Designing a helical minibinder against a phage pyrimidine dimer DNA glycosylase

This site, on a pyrimidine dimer DNA glycosylase from an unclassified Caudoviricetes phage, posed a problem of mixed chemistry. Its largely helical surface set leucines and aromatic rings among asparagines and charges of both signs, so a binder had to cover nonpolar patches without stranding the polar groups beside them. All structures and outcomes described here came from model predictions, not experiments.

Target sequence: MTRINVVPASDLSQKELGGEWKELPRTFTLIKARVAKGQLPCDIKAPSEYVLGKGHVMFFFTRVKYLVDRYTELCNEMLNRGYKPNLEMFNDIIDDVESCIPLAWWGDYTPTASAIEMNVQRMIDNGTR

Starting binder, 63 residues: DDLIDEILQILDFYFRNLRRHLIFSRRSGIPPSESDEDTKEVFRELMPNAIKNIFKIIERHLQ

Co-folded model of the target and the binder:
Amino acid sequence: MTRINVVPASDLSQKELGGEWKELPRTFTLIKARVAKGQLPCDIKAPSEYVLGKGHVMFFFTRVKYLVDRYTELCNEMLNRGYKPNLEMFNDIIDDVESCIPLAWWGDYTPTASAIEMNVQRMIDNGTR
Amino acid sequence: DDLIDEILQILDFYFRNLRRHLIFSRRSGIPPSESDEDTKEVFRELMPNAIKNIFKIIERHLQ
Repeated sequence: MTRINVVPASDLSQKELGGEWKELPRTFTLIKARVAKGQLPCDIKAPSEYVLGKGHVMFFFTRVKYLVDRYTELCNEMLNRGYKPNLEMFNDIIDDVESCIPLAWWGDYTPTASAIEMNVQRMIDNGTR
Repeated sequence: DDLIDEILQILDFYFRNLRRHLIFSRRSGIPPSESDEDTKEVFRELMPNAIKNIFKIIERHLQ
């Protein structure tokens, strides 16, 4: 259900774009819950690389910079397509993330060729069927 | 609901994005000279998108 893509937002179908846009804030909520419990980035036991199955979302728990940049990219793509994303809601979510999640969690991520291939193949499998 | 409000919301989105890049760069300890160049590059990327989306809003209102 919750799927974080690593291909450009411009490559997403309307269904894929809308789905990721709707679900990405859930990841922020999960991270904030861990922070509120006093967990640190080193307490997160996640895969060492992008995966599609178990650990998919948890891989990004320490990569908040990627998540914020991704959420912004999704919003920008919706604007480019002529949609009307709720910009006030977007600003509220990002402001909350910035105030609640310490800098130590704000890792970045550059998708590897393997991660991009994995993501593209999953979309081909879903979109060609 | 009117043209001006939509344009202001778009501008606010892109300026907030630029502000976030600047603040993150400064908090991450990047030297000011490097941070300023990164900010300029982000600005160069964001402004064409801002202009493009403003034109789309205007086009919708003219139809």

The binder met the target with two helices. On helix 1, Phe13 lay among the target's Thr72, Cys75, Asn76, Leu79, Leu87 and Phe90, with Tyr14, Arg16, Arg20 and Phe24 extending the interface. Helix 2 reached the target's Asn80 through Asn53 and Lys56. Each mutant was made from the baseline, the best design up to that point, and compared with it.

Mutant 1. With D12P, R16E and F24Y, the design ranked far worse. The model could not place it reliably on the target. In the baseline, Asp12 had hydrogen-bonded to the target's Asn91, Arg16 had formed a salt bridge with Asp95, and Phe24 had rested against Lys65, Leu103 and Trp106. Proline probably disturbed helix 1, and glutamate may have repelled Asp95, though neither effect was isolated.

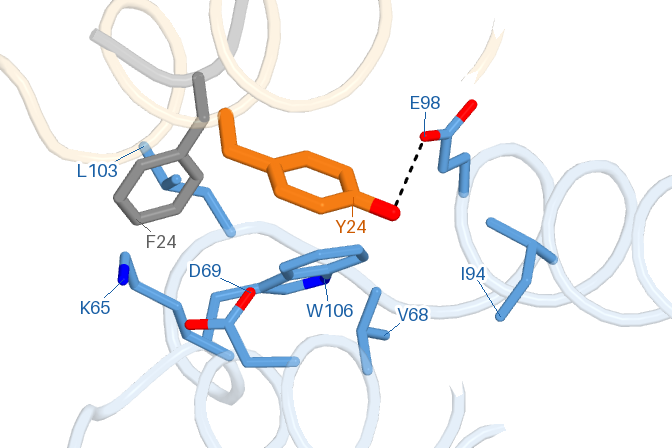
The F24Y substitution, with the old side chain in gray, the new one in orange, and target residues including Lys65, Leu103 and Trp106 in blue. Throughout, dashed lines are the polar contacts of just the one model drawn; the text goes by what most predictions agree on, which may be fewer bonds.

Mutant 2. N17H came out about level in the prediction. Asparagine and histidine both lay against the target's Thr72 from helix 1, so the larger ring apparently found nothing further to engage. The baseline stayed.

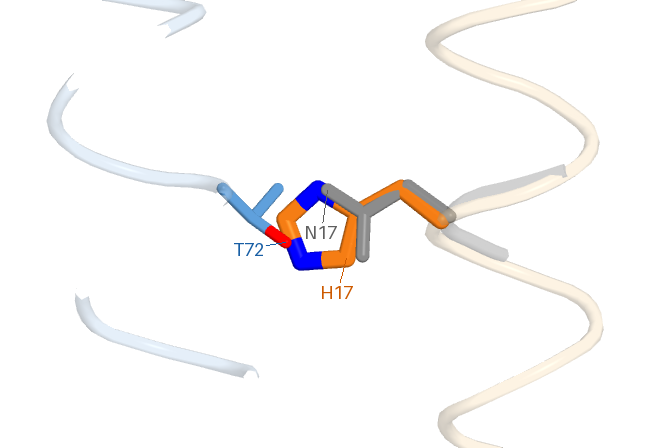
N17H beside the target's Thr72.

Mutant 3. H21I, R27I and I54V together gave a poorer predicted binder, which was set aside. Positions 21 and 54 had no lasting contact with the target before or after. Ile27 settled against the target's Leu103, which arginine had only grazed, and the binder's Tyr14 gained contact with Leu79. These added contacts did not explain the decline.

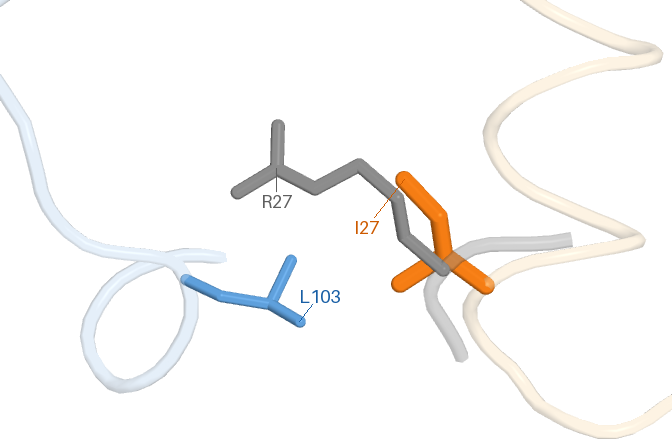
R27I with the target's Leu103.

Mutant 4. Q9K was superior by the score and became the baseline. Lysine, like glutamine, only brushed the target's Leu87, while on helix 2 the binder's Asn49 gained a hydrogen bond to Asn76. A positive charge may have suited the nearby target residue Glu88, but no salt bridge appeared in this model, so the cause was uncertain.

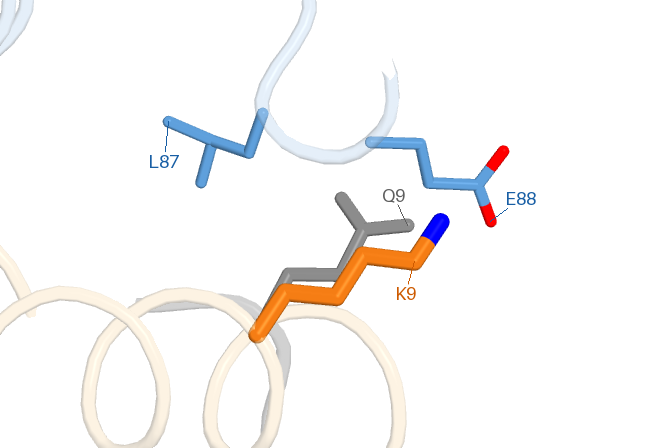
Q9K with the target's Leu87 and Glu88.

Mutant 5. The combination of R16H, F24E and R60S fell far behind in the prediction. No dependable binding arrangement emerged. Histidine, short and mostly neutral, was unlikely to preserve Arg16's salt bridge to the target's Asp95, and glutamate put a charge where Phe24 had covered Leu103 and Trp106. Arg60 had scarcely reached the target's Gly82, making its loss a less obvious suspect.

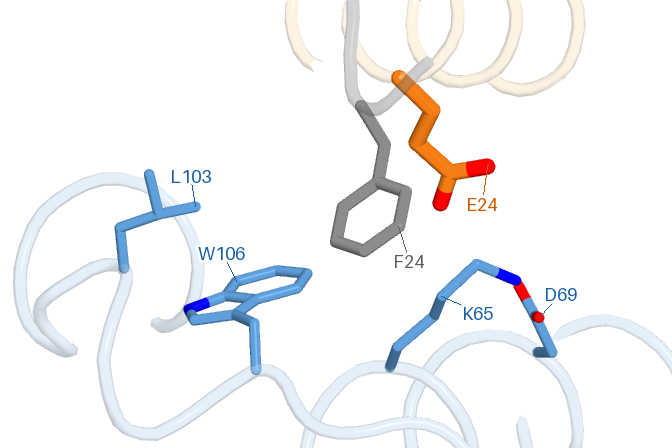
F24E with the target's Lys65, Asp69, Leu103 and Trp106.

Mutant 6. N17T, F24W and R27I made a better predicted binder, and all were carried forward. Thr17 kept the contact with the target's Thr72. Trp24 met Lys65, Leu103 and Trp106 with a broader ring than phenylalanine, and Ile27 closed against Leu103. The binder's Tyr14 also reached Leu79, while Asn49 lost its hydrogen bond. Fuller coverage of the nonpolar patch was a plausible explanation, but R27I had also been part of the poorer mutant 3, and no single substitution could be credited.

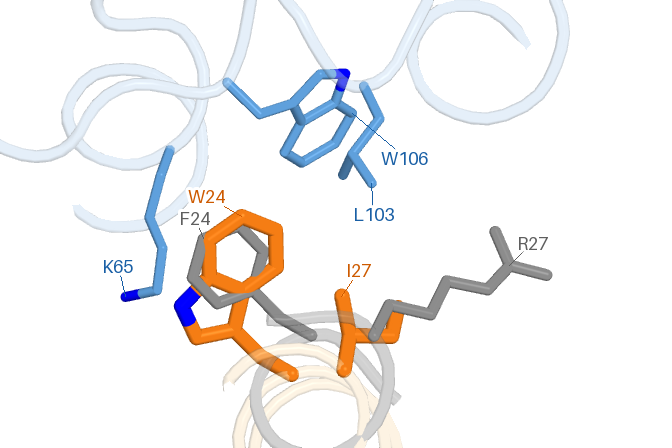
F24W and R27I with the target's Lys65, Leu103 and Trp106.

Mutant 7. The design carrying I10Y, R20V, K56R and R60I was far inferior by the score. Its position on the target was unresolved. Valine could hardly replace Arg20, which had hydrogen-bonded to the target's Thr72 and stretched along Ile94. Tyrosine may also have crowded Ile10's place against Leu79, and arginine may have altered Lys56's hydrogen bond to the Asn80 backbone. Removing Arg60's like charge near the target's Lys84 did not rescue the set.

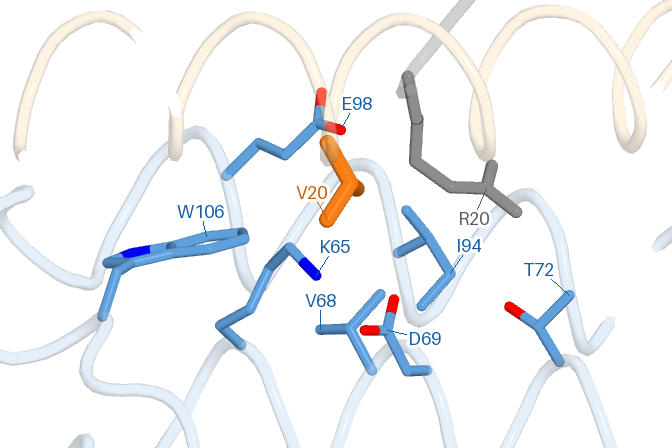
R20V amid target residues including Thr72, Ile94 and Glu98.

Mutant 8. R20Y, W24E and K52Y ranked far worse. The prediction offered no trustworthy complex. A rigid ring replaced the flexible, charged Arg20 at the target's Thr72 and Ile94, and a carboxylate replaced Trp24 beside Leu103 and Trp106. Either could have been costly, whereas Lys52 had only skimmed the target's Asn80.

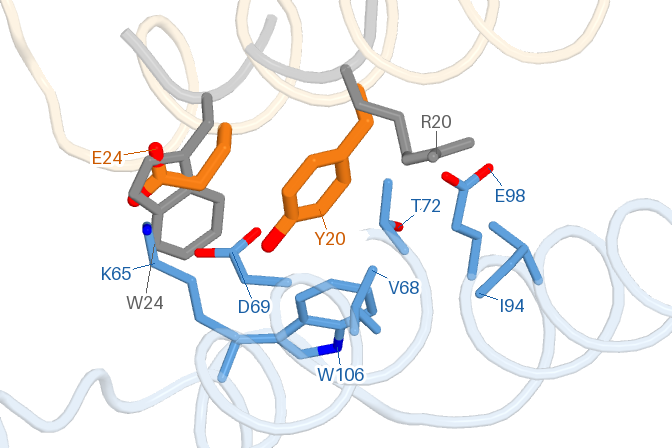
R20Y and W24E amid target residues including Lys65, Thr72, Ile94 and Trp106.

Mutant 9. Combining R20H, N49F and K52R produced a much poorer predicted binder. It too lacked a reliable placement. Asn49 and Lys52 had been at the fringe of the interface, which pointed to the loss of Arg20's reach to the target's Thr72 and Ile94. However, phenylalanine at 49 might also have sat badly beside the target's polar Asn76 and Asn80.

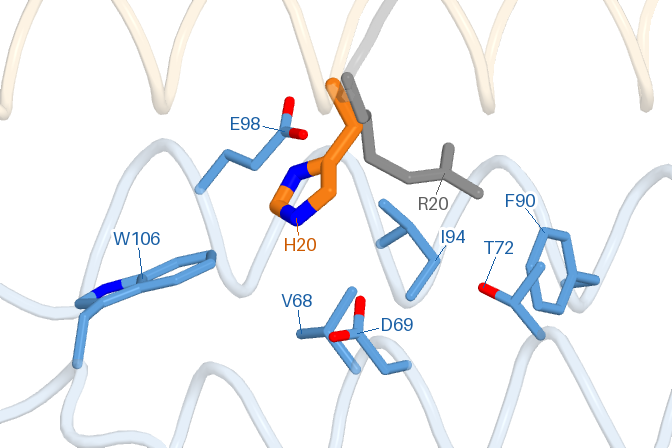
R20H amid target residues including Thr72, Phe90, Ile94 and Glu98.

Mutant 10. Y14N, I27Y and N49H came out far behind in the prediction. The new contacts could not be read with confidence. Tyr14 had both hydrogen-bonded to the target's Asn76 and leaned on Asn76 and Leu79, a double role that the short asparagine was unlikely to fill. The larger rings at 27, by the target's Leu103, and at 49, by Asn76 and Asn80, may have contributed.

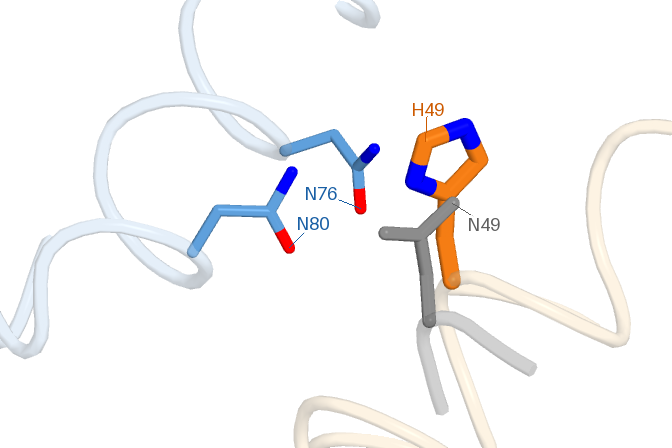
N49H with the target's Asn76 and Asn80.

Mutant 11. With F13L, R20V and R60N, the design was much inferior by the score. The model settled on no convincing arrangement. Leucine remained nonpolar but probably filled less of the space that Phe13 had occupied among the target's Cys75, Leu79, Leu87 and Phe90. Because Arg20 was removed too, along with Arg60 near the target's Lys84, the need for an aromatic ring at 13 remained an inference.

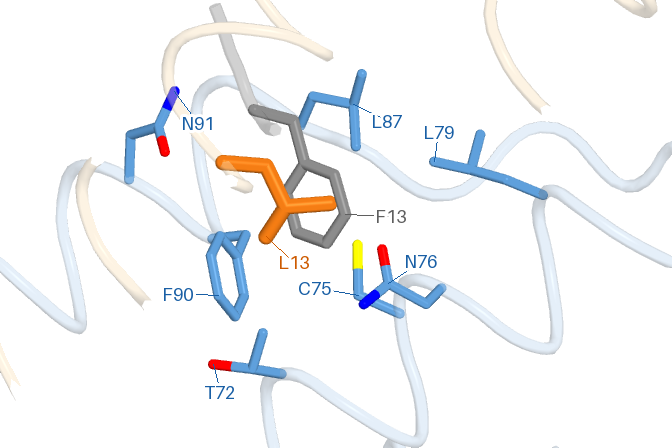
F13L amid target residues including Cys75, Leu79, Leu87 and Phe90.

Mutant 12. I23K, S25L, F43A and N49Q ranked better and formed the new baseline. Positions 23, 25 and 43 stayed clear of the target. Gln49, one methylene longer than asparagine, hydrogen-bonded to the target's Asn76 and Asn80, both only grazed before, and the binder's Arg20 gained contact with Glu98. The longer amide was the most direct explanation, although the other substitutions could have acted through the binder's fold.

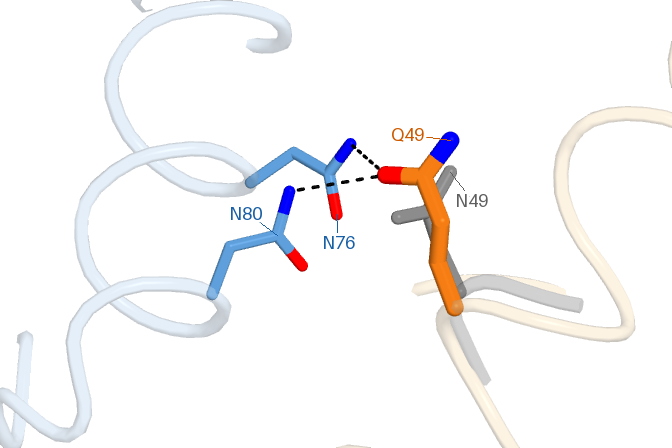
N49Q with the target's Asn76 and Asn80.

Mutant 13. F15G, I54V and I57V came out ahead in the prediction and were kept. None of these positions engaged the target consistently, before or after, and the binder's Ile10 lost its contact with Leu79. The contacts therefore did not account for the gain. Smaller side chains might have let the helices settle differently, but I54V had also been in mutant 3, and glycine usually destabilizes a helix.

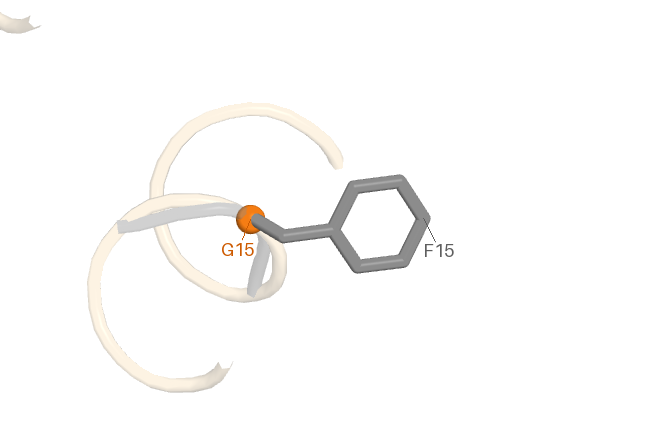
F15G, with no target residue close enough to be drawn.

Mutant 14. I10V ranked about the same and was not adopted. Both side chains made only glancing contact with the target's Leu87, consistent with position 10 now being peripheral. The binder's Asp12 lost its hydrogen bond to Asn91 with no evident penalty.

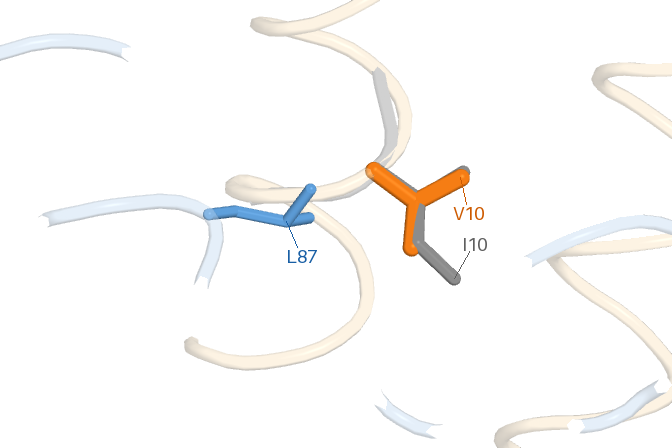
I10V beside the target's Leu87.

Mutant 15. I4F, K9Q, I10V and D12N left the design roughly even by the score, so the baseline stood. Position 4 remained off the interface and position 10 at its edge. Gln9 gave up the salt bridge that Lys9 had by now formed with the target's Glu88. Asn12 lost the hydrogen bond to Asn91, while the binder's Arg16 gained one. The lost polar contacts thus seemed dispensable or compensated here, despite the earlier benefit of Q9K.

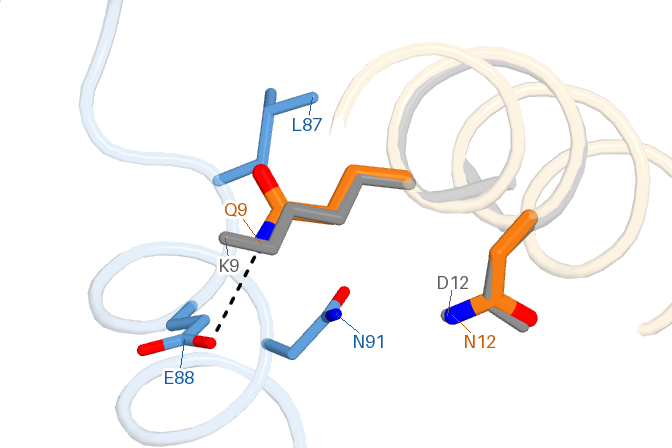
K9Q and D12N with the target's Leu87, Glu88 and Asn91.

Mutant 16. K9H, R16H and I27W yielded a far poorer predicted binder and were not retained. His9 lay against the target's Leu87 and Glu88 without a salt bridge, and Trp27 kept the contact with Leu103. His16 lost the salt bridge to Asp95 and hardly reached Asn91. Since mutant 15 had tolerated losing the Glu88 bridge, the loss of Arg16 was the likelier cause, though it was not tested alone.

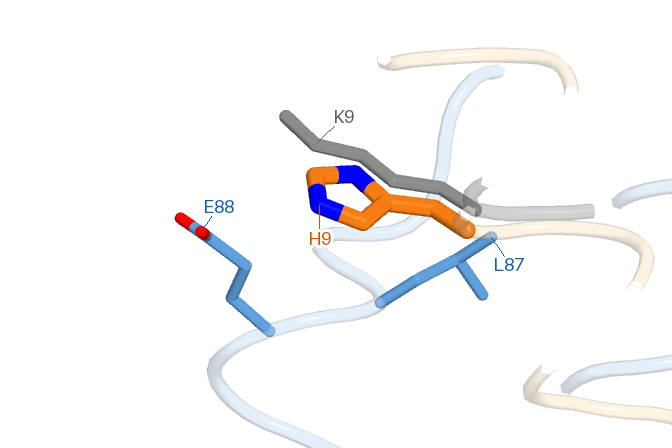
K9H with the target's Leu87 and Glu88.

The best design overall was mutant 13, which ranked far better than the start and had a confidently predicted interface. It carried Q9K, F15G, N17T, I23K, F24W, S25L, R27I, F43A, N49Q, I54V and I57V.

Final binder: DDLIDEILKILDFYGRTLRRHLKWLRISGIPPSESDEDTKEVARELMPQAIKNVFKVIERHLQ

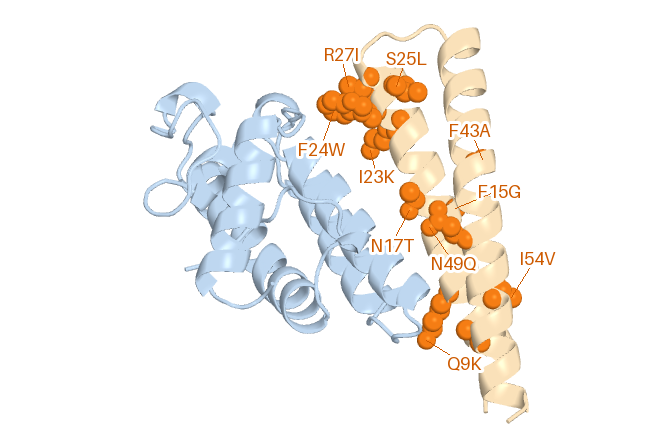
The final complex, with the target in pale blue, the binder in pale orange, and side chains that differ from the start as orange spheres.

For this target, the predictions favored a first helix with large nonpolar side chains at two patches. Phe13 sat among the target's Cys75, Leu79, Leu87 and Phe90, with Tyr14 alongside at Asn76 and Leu79. Trp24, flanked by Ile27, covered the patch around Leu103. Between the patches, the predictions favored long, positive side chains: Arg16 at the target's Asn91 and Asp95, and Arg20 at Thr72, Ile94 and Glu98. Helix 2 supplied hydrogen bonds to the target's asparagines, with Gln49 bridging Asn76 and Asn80, and Asn53 and Lys56 also engaging Asn80. Lysine at 9 helped as a single substitution, while positions 10 and 17 tolerated modest changes.

The changes to avoid, by these predictions, were replacing Arg16 or Arg20, putting an acid at 24, shrinking Phe13 or Tyr14, and placing proline within helix 1. Each appeared only in mutants with several substitutions, so the evidence was strongest for the two arginines, whose replacement repeatedly accompanied a large drop in predicted binding.